# A nanobody against a bacteriophage minor capsid protein

The starting design is a 118-residue nanobody, modelled against a minor capsid protein from a bacteriophage of Coriobacteriia. Every verdict on binding here is a prediction from a modelled interface, with structures and outcomes alike computed rather than measured.

Target sequence: MAPDVMEAAKAAIEALGYGPVLLTRLAASRGHDDAVVLRPMPTADAVRHMDGTRRVGYVLQVIVKDTSEAKAMGDAYDLADALDGADLSSPTGSYGFTSAALYTEPQEITPPEGGPYLWEFRIKATITIEKG

Starting nanobody: QVQLVESGGGLVQPGGSLRLSCVDSRSTLRILAGNWYRQAPGKERELVAALLLRDRTEYADSVKGRFTISRDNAKNTVYLQMRDLKPEDTAVYYCNLVNNFRLRPTPWGQGTQVTVSS

Backbone model:
């Protein structure tokens, strides 16, 4: 059973009025010039306990797409600030939640030719996954 | 525990005004977004107004130009200023808030009744 951290983050971002929030790969989002794309990144700080429980830094990338450079950048900074320290507890109980923190500051990604502006940042959610 | 309080409802004549208030009295967390909904007897709850990040606002077509959503950051309160009220605005009004920690709407409160009749 995969931890649903991405779904928790999607719900949080949409509650703040941003979206659509897409869980697809960035390339598959080409039909949405104004959107937020969420991607899982390699985990950080993994620790395995004797009972098979794992504590991991679940890292997610938040990519803001917008046809306006100022809006893409501004939304990325606003979302980074809002998600830093936020409660990203699992909506289904698939993991134990400890904390969420800004992992990397917002920065621009080189956009594809003719594509929208892209700004990204990363959040690390410290979670506990129980052995199934 | 979250305790959301809606207030400011009452009985008014058509064309009148009311200002509703929405506050989470047990929280000192910063409000990032706020929503007002309403529910008339026998109908589903509908979104009336939303205040989102960067003070972006959205309104139901039926209230555009008559209702204004706003906030007072010092009081962590979201308001719904209703003007030119009509009998079809009669409903129980509910709010929810999104703060800078949970990033989820607060549970529904008991709401505040607005009645518009001559």
């Amino acid at each position: 059973m995969a931890p649903d951290v991405m779904e928790a983050a999607k719900a949080a971002i949409e509650a703040l009025g941003y979206g659509p929030v897409l869980l697809t790969r960035l390339a598959a989002s080409r039909g949405h010039d104004d959107a937020v794309v969420l991607r899982p990144m390699p985990t950080a700080d993994a620790v395995r306990h004797m009972d098979g429980t794992r504590r991991v830094g679940y890292v997610l990338q938040v990519i803001v797409k917008d046809t306006s450079e100022a809006k893409a950048m501004g939304d990325a900074y606003d979302l980074a600030d809002a998600l830093d320290g936020a409660d990203l507890s699992s909506p289904t109980g698939s993991y134990g939640f400890t904390s969420a923190a800004l992992y990397t500051e917002p920065q621009e990604i080189t956009p594809p030719e003719g594509g929208p502006y892209l700004w990204e940042f990363r959040i690390k959610a410290t979670i506990t996954i129980e052995k199934g | 525990q979250v305790q959301l309080v809606e207030s400011g409802g009452g009985l008014v004549q058509p064309g009148g005004s009311l200002r509703l208030s929405c506050v989470d009295s047990r929280s000192t967390l910063r409000i990032l977004a706020g929503n007002w909904y309403r529910q008339a007897p026998g109908k589903e709850r509908e979104l009336v107004a939303a205040l989102l990040l960067r003070d972006r606002t959205e309104y139901a077509d039926s209230v555009k130009g008559r209702f204004t959503i706003s906030r007072d950051n010092a009081k962590n309160t979201v308001y719904l200023q209703m003007r030119d009220l009509k009998p079809e605005d009669t409903a129980v009004y509910y709010c929810n808030l999104v703060n800078n920690f949970r990033l989820r709407p607060t549970p529904w409160g008991q709401g505040t009744q607005v009645t518009v009749s001559s």

Numbering runs sequentially along each chain, not by an antibody scheme.

The nanobody sits across target helices and their adjoining loops. In CDR1, Leu32 rests on target Leu16. In CDR2, Leu52 meets target Gly17, Leu53 lies against target Leu16 and Tyr18, and Arg54 reaches target Gly74, Asp75 and Asp78. In CDR3, Val98 and Pro105 cover target Ala15, while Leu103 nestles among target Ala12, Leu16, Leu83 and Ala86. Nanobody Phe101, Arg102 and Arg104 engage the target stretch from Ala86 to Ser89.

Each step is compared with the working design, the best one so far.

## Step 1: R54S and R104Y

Q: Do R54S and R104Y leave predicted binding unchanged?

A: No, predicted binding goes down. In the working design, nanobody Arg54 forms salt bridges with target Asp75 and Asp78 and hydrogen-bonds to the Gly74 backbone. Nanobody Arg104 bonds to the backbone of target Ser89. The variant cannot be placed reliably, so its contacts are unknown. Short, neutral serine could not keep those salt bridges, but either substitution may be responsible. Neither is kept.

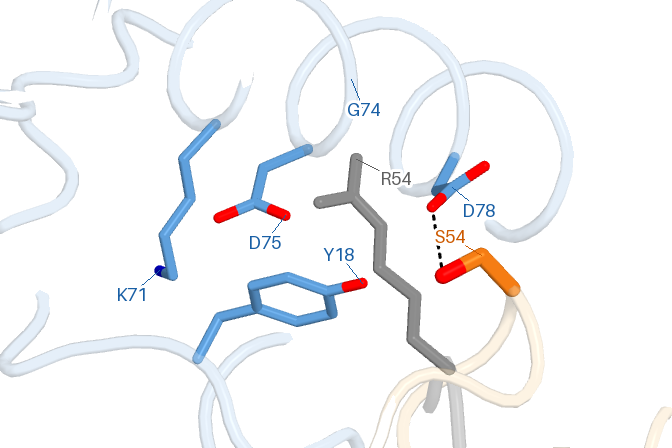
R54S beside target Gly74, Asp75 and Asp78, with the old side chain in gray, the new one in orange and target residues in blue. In every panel, a dashed line is a polar contact in that particular model; the text follows the consensus of the predictions, so the two can differ.

## Step 2: R56G and R104S

Q: Does the variant with R56G and R104S gain or lose predicted affinity?

A: It loses predicted affinity. Nanobody Arg56 only grazes target Gly17 beforehand, while Arg104 has its hydrogen bond to target Ser89. The variant's position is uncertain. Glycine may loosen CDR2, or serine may fall short of the target backbone; the pairing cannot separate these possibilities. Both arginines stay.

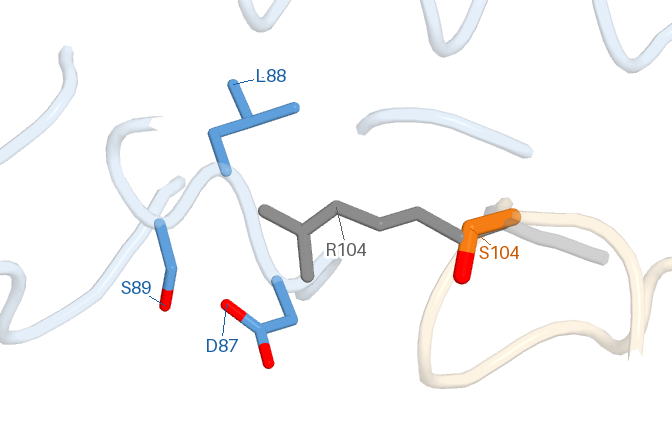
R104S near target Asp87, Leu88 and Ser89.

## Step 3: A33V

Q: Is A33V expected to increase affinity for the target?

A: Yes, a large increase is expected. Alanine at this CDR1 position just brushes target Ala15, whereas valine sits against target Leu16. Its extra methyl groups probably fill space beside that hydrophobic side chain. Nanobody Leu52 loses its close fit with target Gly17, yet the design comes out well ahead. A33V enters the working design.

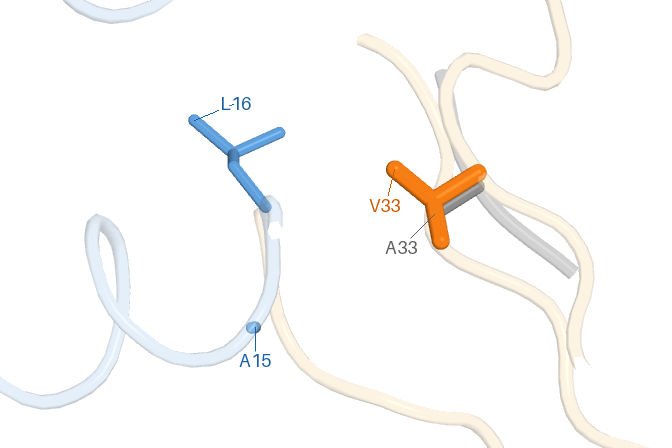
A33V beside target Ala15 and Leu16.

## Step 4: F101R and L103D

Q: Is the variant with F101R and L103D predicted to bind less well than the working design?

A: Yes, far less well by the prediction. Nanobody Phe101 lies against target Ala86 and Asp87 and shares a backbone hydrogen bond with the latter. Nanobody Leu103 occupies the hydrophobic patch of target Ala12, Leu16, Leu83 and Ala86. No dependable pose emerges for the variant. Burying a charged aspartate there would probably be costly, though losing the aromatic ring may also matter. Both substitutions are dropped.

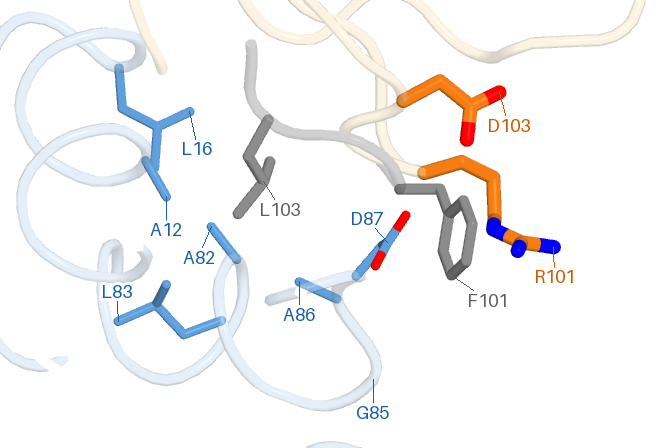
L103D and F101R laid onto the earlier design's pose, near target Leu16, Leu83, Ala86 and Asp87.

## Step 5: L103T

Q: Does L103T alone leave predicted binding unchanged?

A: No, predicted binding falls sharply. Leucine at this CDR3 position reaches across the hydrophobic patch from target Leu16 to Leu83, and with threonine the model finds no convincing placement. Threonine is shorter and carries a hydroxyl, so it probably covers these nonpolar surfaces poorly. As a lone substitution, it shows that position 103 itself matters. Leucine stays.

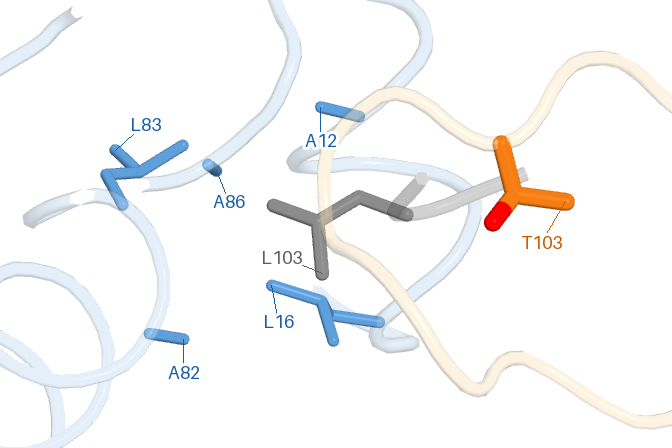
L103T laid onto the earlier design's pose, among target Ala12, Leu16, Leu83 and Ala86.

## Step 6: V98A and L103Y

Q: Tell me whether the variant with V98A and L103Y gains or loses predicted affinity.

A: It loses a great deal of predicted affinity. Nanobody Val98 covers target Ala15, near the patch that holds Leu103. The variant has no trustworthy pose. Alanine offers less hydrophobic surface, and tyrosine's rigid ring may not fit where leucine does, but their shares of the loss are unknown. Neither is carried forward.

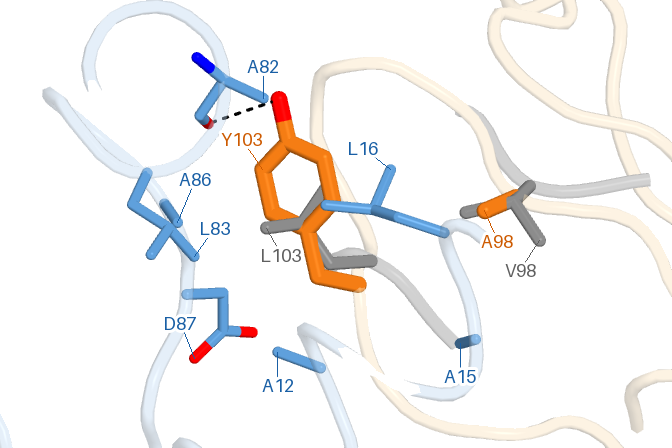
L103Y and V98A near target Ala12, Ala15, Leu16 and Leu83.

## Step 7: L32V and L53M

Q: Are L32V and L53M expected to increase affinity?

A: No, essentially no change is expected. In CDR1, shortening Leu32 to valine reduces its contact with target Leu16 to a graze. In CDR2, Leu53 now lies against target Tyr18 and Asp78; flexible methionine keeps these contacts and also reaches target Leu16 and Ala82. A loss and a gain may cancel, or both may be minor. The working design stands.

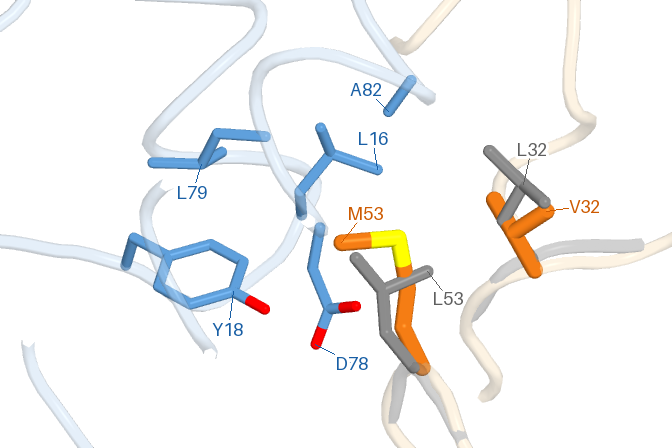
L53M and L32V near target Leu16, Tyr18, Asp78 and Ala82.

## Step 8: L53G and F101W

Q: Is the variant with L53G and F101W predicted to bind less well than the working design?

A: Yes, it is predicted to bind much less well, and its placement is unresolved. Glycine removes the nanobody side chain that meets target Tyr18 and Asp78. Tryptophan enlarges the ring beside target Ala86 and Asp87, which could disturb the backbone hydrogen bond there. Either could explain the loss, and both are discarded.

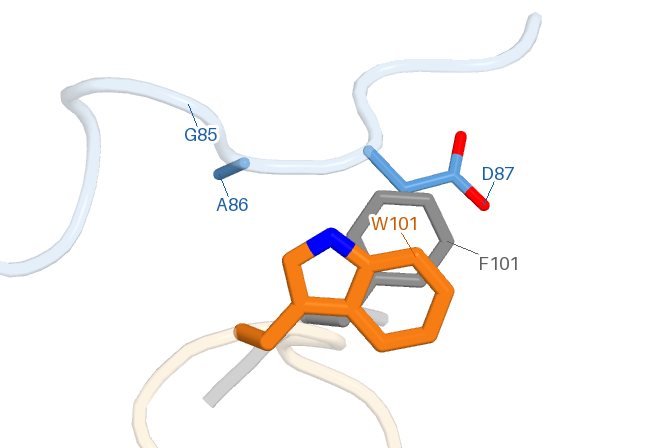
F101W beside target Gly85, Ala86 and Asp87.

## Step 9: N100Y and L103W

Q: Do N100Y and L103W leave predicted binding unchanged?

A: No, predicted binding drops steeply. Nanobody Asn100 makes only glancing contact with target Ala82, while Leu103 fills the hydrophobic patch. With two large aromatic side chains in CDR3, the model settles on no reliable arrangement. Crowding is a plausible cause, though it cannot be assigned to either ring. Neither is kept.

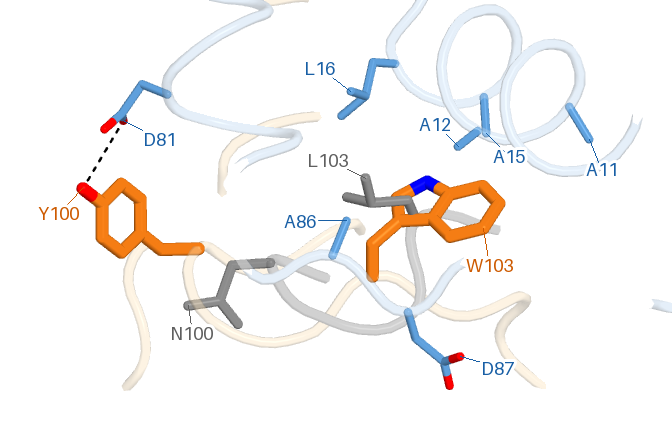
L103W and N100Y near target Ala12, Leu16, Asp81 and Ala86.

## Step 10: R104N

Q: Does the R104N variant gain or lose predicted affinity?

A: It loses predicted affinity heavily. In the current working design, nanobody Arg104 only skims target Ala15, yet the asparagine variant cannot be positioned with confidence. So light a contact does not explain the result. Arginine's charge or its influence on the shape of CDR3 may matter, which would also fit the earlier losses involving tyrosine and serine here. Arg104 stays.

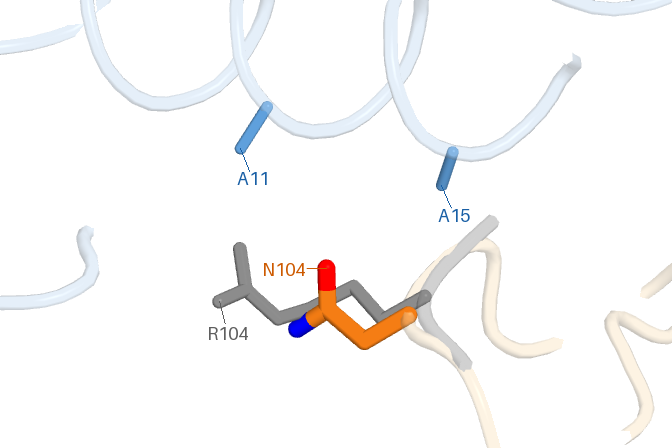
R104N near target Ala11 and Ala15.

## Step 11: R56D and L103Q

Q: Are R56D and L103Q expected to increase affinity?

A: No, a large decrease is expected. Nanobody Arg56 sits near the likewise positive target Lys71, so aspartate could in principle relieve repulsion. Glutamine, however, brings a polar amide to the hydrophobic patch held by Leu103. The variant's pose is too uncertain to check either idea. Step 5 makes position 103 the likelier cause, and both substitutions are dropped.

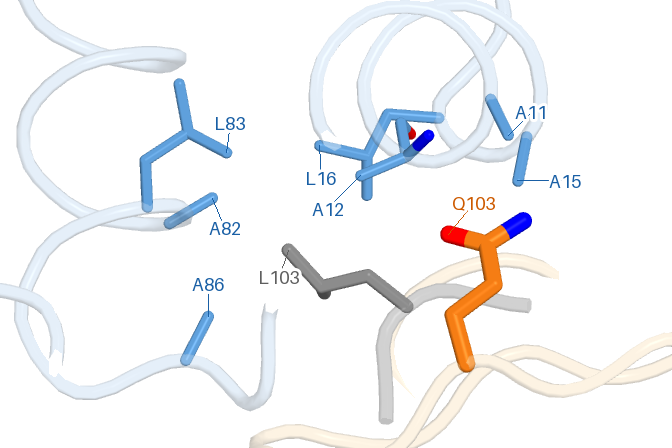
L103Q laid onto the earlier design's pose, among target Ala12, Leu16, Leu83 and Ala86.

## Step 12: R102I

Q: Is the R102I variant predicted to bind less well than the working design?

A: No, it is predicted to bind about as well. Arg102 in CDR3 forms a salt bridge with target Asp87, which isoleucine merely brushes. The bridge apparently adds little overall, perhaps because water competes for both charges. With no clear gain, the working design is unchanged.

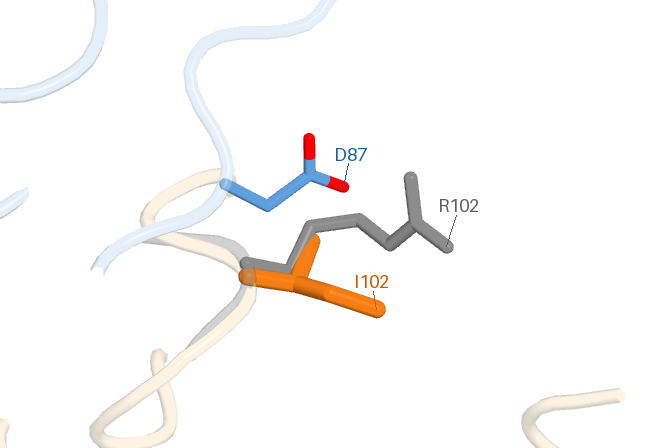
R102I beside target Asp87.

## Step 13: L52S and R56Y

Q: Do L52S and R56Y leave predicted binding unchanged?

A: No, predicted binding goes down. Nanobody Leu52 lightly touches target Leu16 and Gly17, and serine retains only the faint contact with Leu16. Tyrosine at nanobody position 56 removes the positive charge near target Lys71 but finds no lasting contact. Reduced hydrophobic cover at position 52 may contribute, although neither substitution is tested alone. Neither is kept.

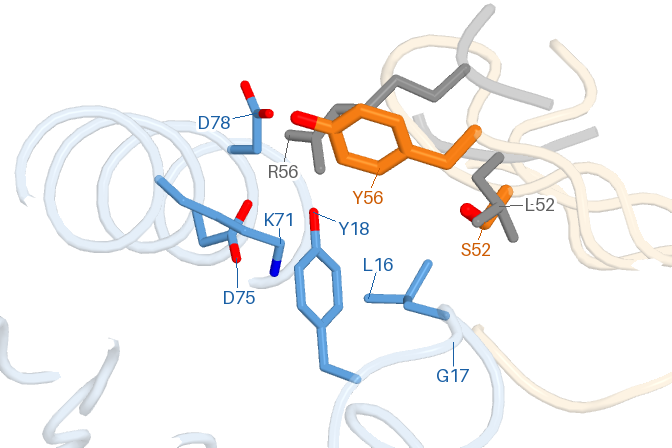
R56Y and L52S near target Leu16, Gly17, Tyr18 and Lys71.

## Step 14: L53F and L103F

Q: Tell me whether the variant with L53F and L103F gains or loses predicted affinity.

A: It suffers a large predicted loss. The nanobody's Leu53 meets target Tyr18 and Asp78, and its Leu103 sits between target Leu16 and Leu83. With phenylalanine at both positions, no credible pose appears. Both side chains remain hydrophobic, so size or shape is the likely problem at one or both sites. The leucines stay.

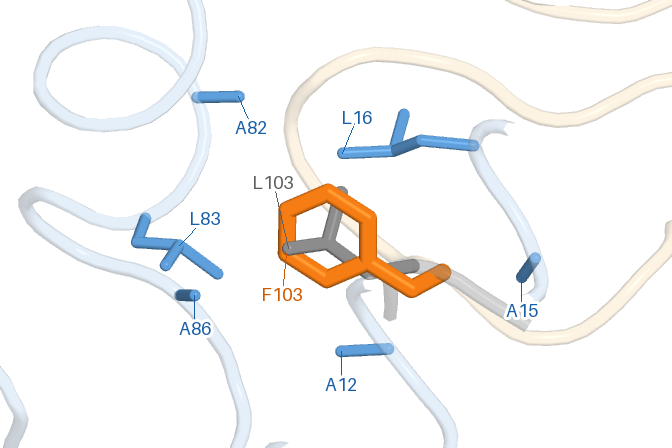
L103F among target Ala12, Leu16, Leu83 and Ala86.

## Step 15: L52F and N99F

Q: Are L52F and N99F expected to increase affinity?

A: Yes, an increase is expected. In CDR2, Leu52 only grazes target Leu16 and Gly17, whereas phenylalanine settles against Gly17. Glycine leaves its backbone exposed, a surface that can suit a flat ring. Position 99 in CDR3 has no persistent target contact before or after. The contacts point toward L52F, but an indirect effect of N99F remains possible. Both join the working design.

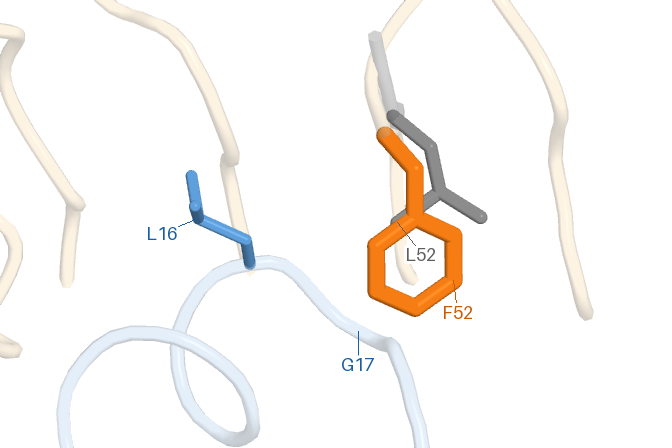
L52F beside target Leu16 and Gly17.

## Step 16: R30S and R102I

Q: Is the variant with R30S and R102I predicted to bind less well than the working design?

A: No, it is predicted to bind better. Position 30 in CDR1 makes no regular target contact as arginine or serine. Nanobody Ile102 again gives up the salt bridge to target Asp87, but this time nanobody Arg104 gains a hydrogen bond to that residue's backbone. This rearrangement may help. R102I alone changed little in step 12, so the gain could stem from R30S, the combination or the newer background. Both are carried forward.

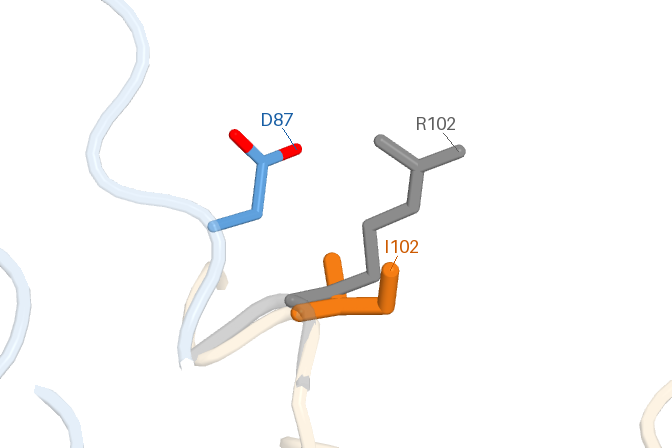
R102I next to target Asp87.

## Step 17: F52L and L53V

Q: Do F52L and L53V leave predicted binding unchanged?

A: No, predicted binding goes down. Nanobody Phe52 now rests on target Leu16 and Gly17, and returning to leucine leaves only light contact with them. Valine at nanobody position 53 meets target Asp78 in place of Tyr18. Both smaller side chains plausibly give up useful nonpolar contact, in unknown proportions. Neither is kept.

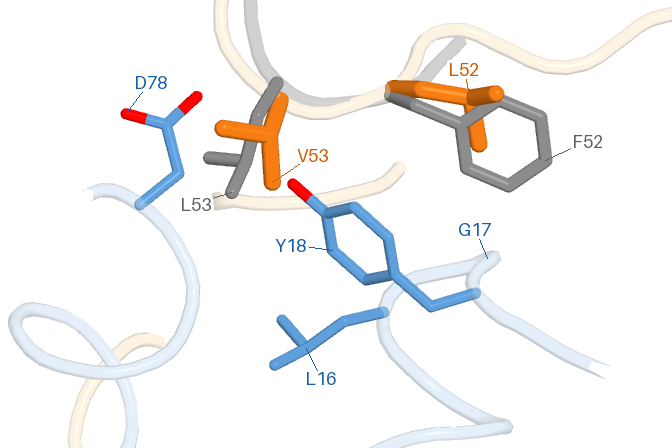
L53V and F52L near target Leu16, Gly17, Tyr18 and Asp78.

## The resulting design

The best design comes from step 16 and carries R30S, A33V, L52F, N99F and R102I. It is predicted to bind far better than the starting nanobody, and its interface is modelled with confidence.

Final nanobody: QVQLVESGGGLVQPGGSLRLSCVDSRSTLSILVGNWYRQAPGKERELVAALFLRDRTEYADSVKGRFTISRDNAKNTVYLQMRDLKPEDTAVYYCNLVFNFILRPTPWGQGTQVTVSS

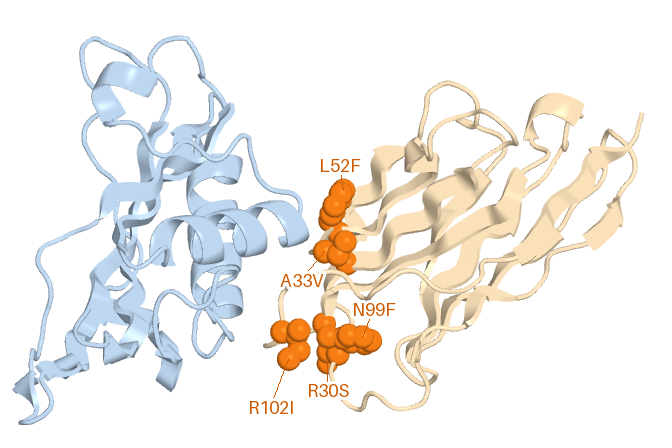
The whole final complex, with the target in pale blue, the nanobody in pale orange and side chains that differ from the start as orange spheres.

## What this target wants from a binder

The predictions favor close hydrophobic cover around target Leu16. Nanobody Leu32, Val33, Phe52 and Leu103 converge on it, while Val98 and Pro105 cover target Ala15. Valine at position 33 gives the clearest individual gain. Phenylalanine at 52 appears to suit target Gly17, and leucine or perhaps methionine at 53 suits target Tyr18.

Nanobody position 103 appears to need leucine's size and shape against target Ala12, Leu16, Leu83 and Ala86. Every polar, charged or aromatic replacement tried accompanies a large predicted loss, though only threonine is tested alone.

Around this core, the predictions favor keeping the nanobody's polar links. Arg54 forms a salt bridge with target Asp78, and Arg56 bonds to the target Gly17 backbone. Phe101 pairs its backbone with that of target Asp87, which Arg104 holds through both a hydrogen bond and a salt bridge. Arginine at 102 appears dispensable. The changes the predictions most clearly discourage are replacing Leu103 and giving up Arg104, even in a model where that arginine's contact looks slight.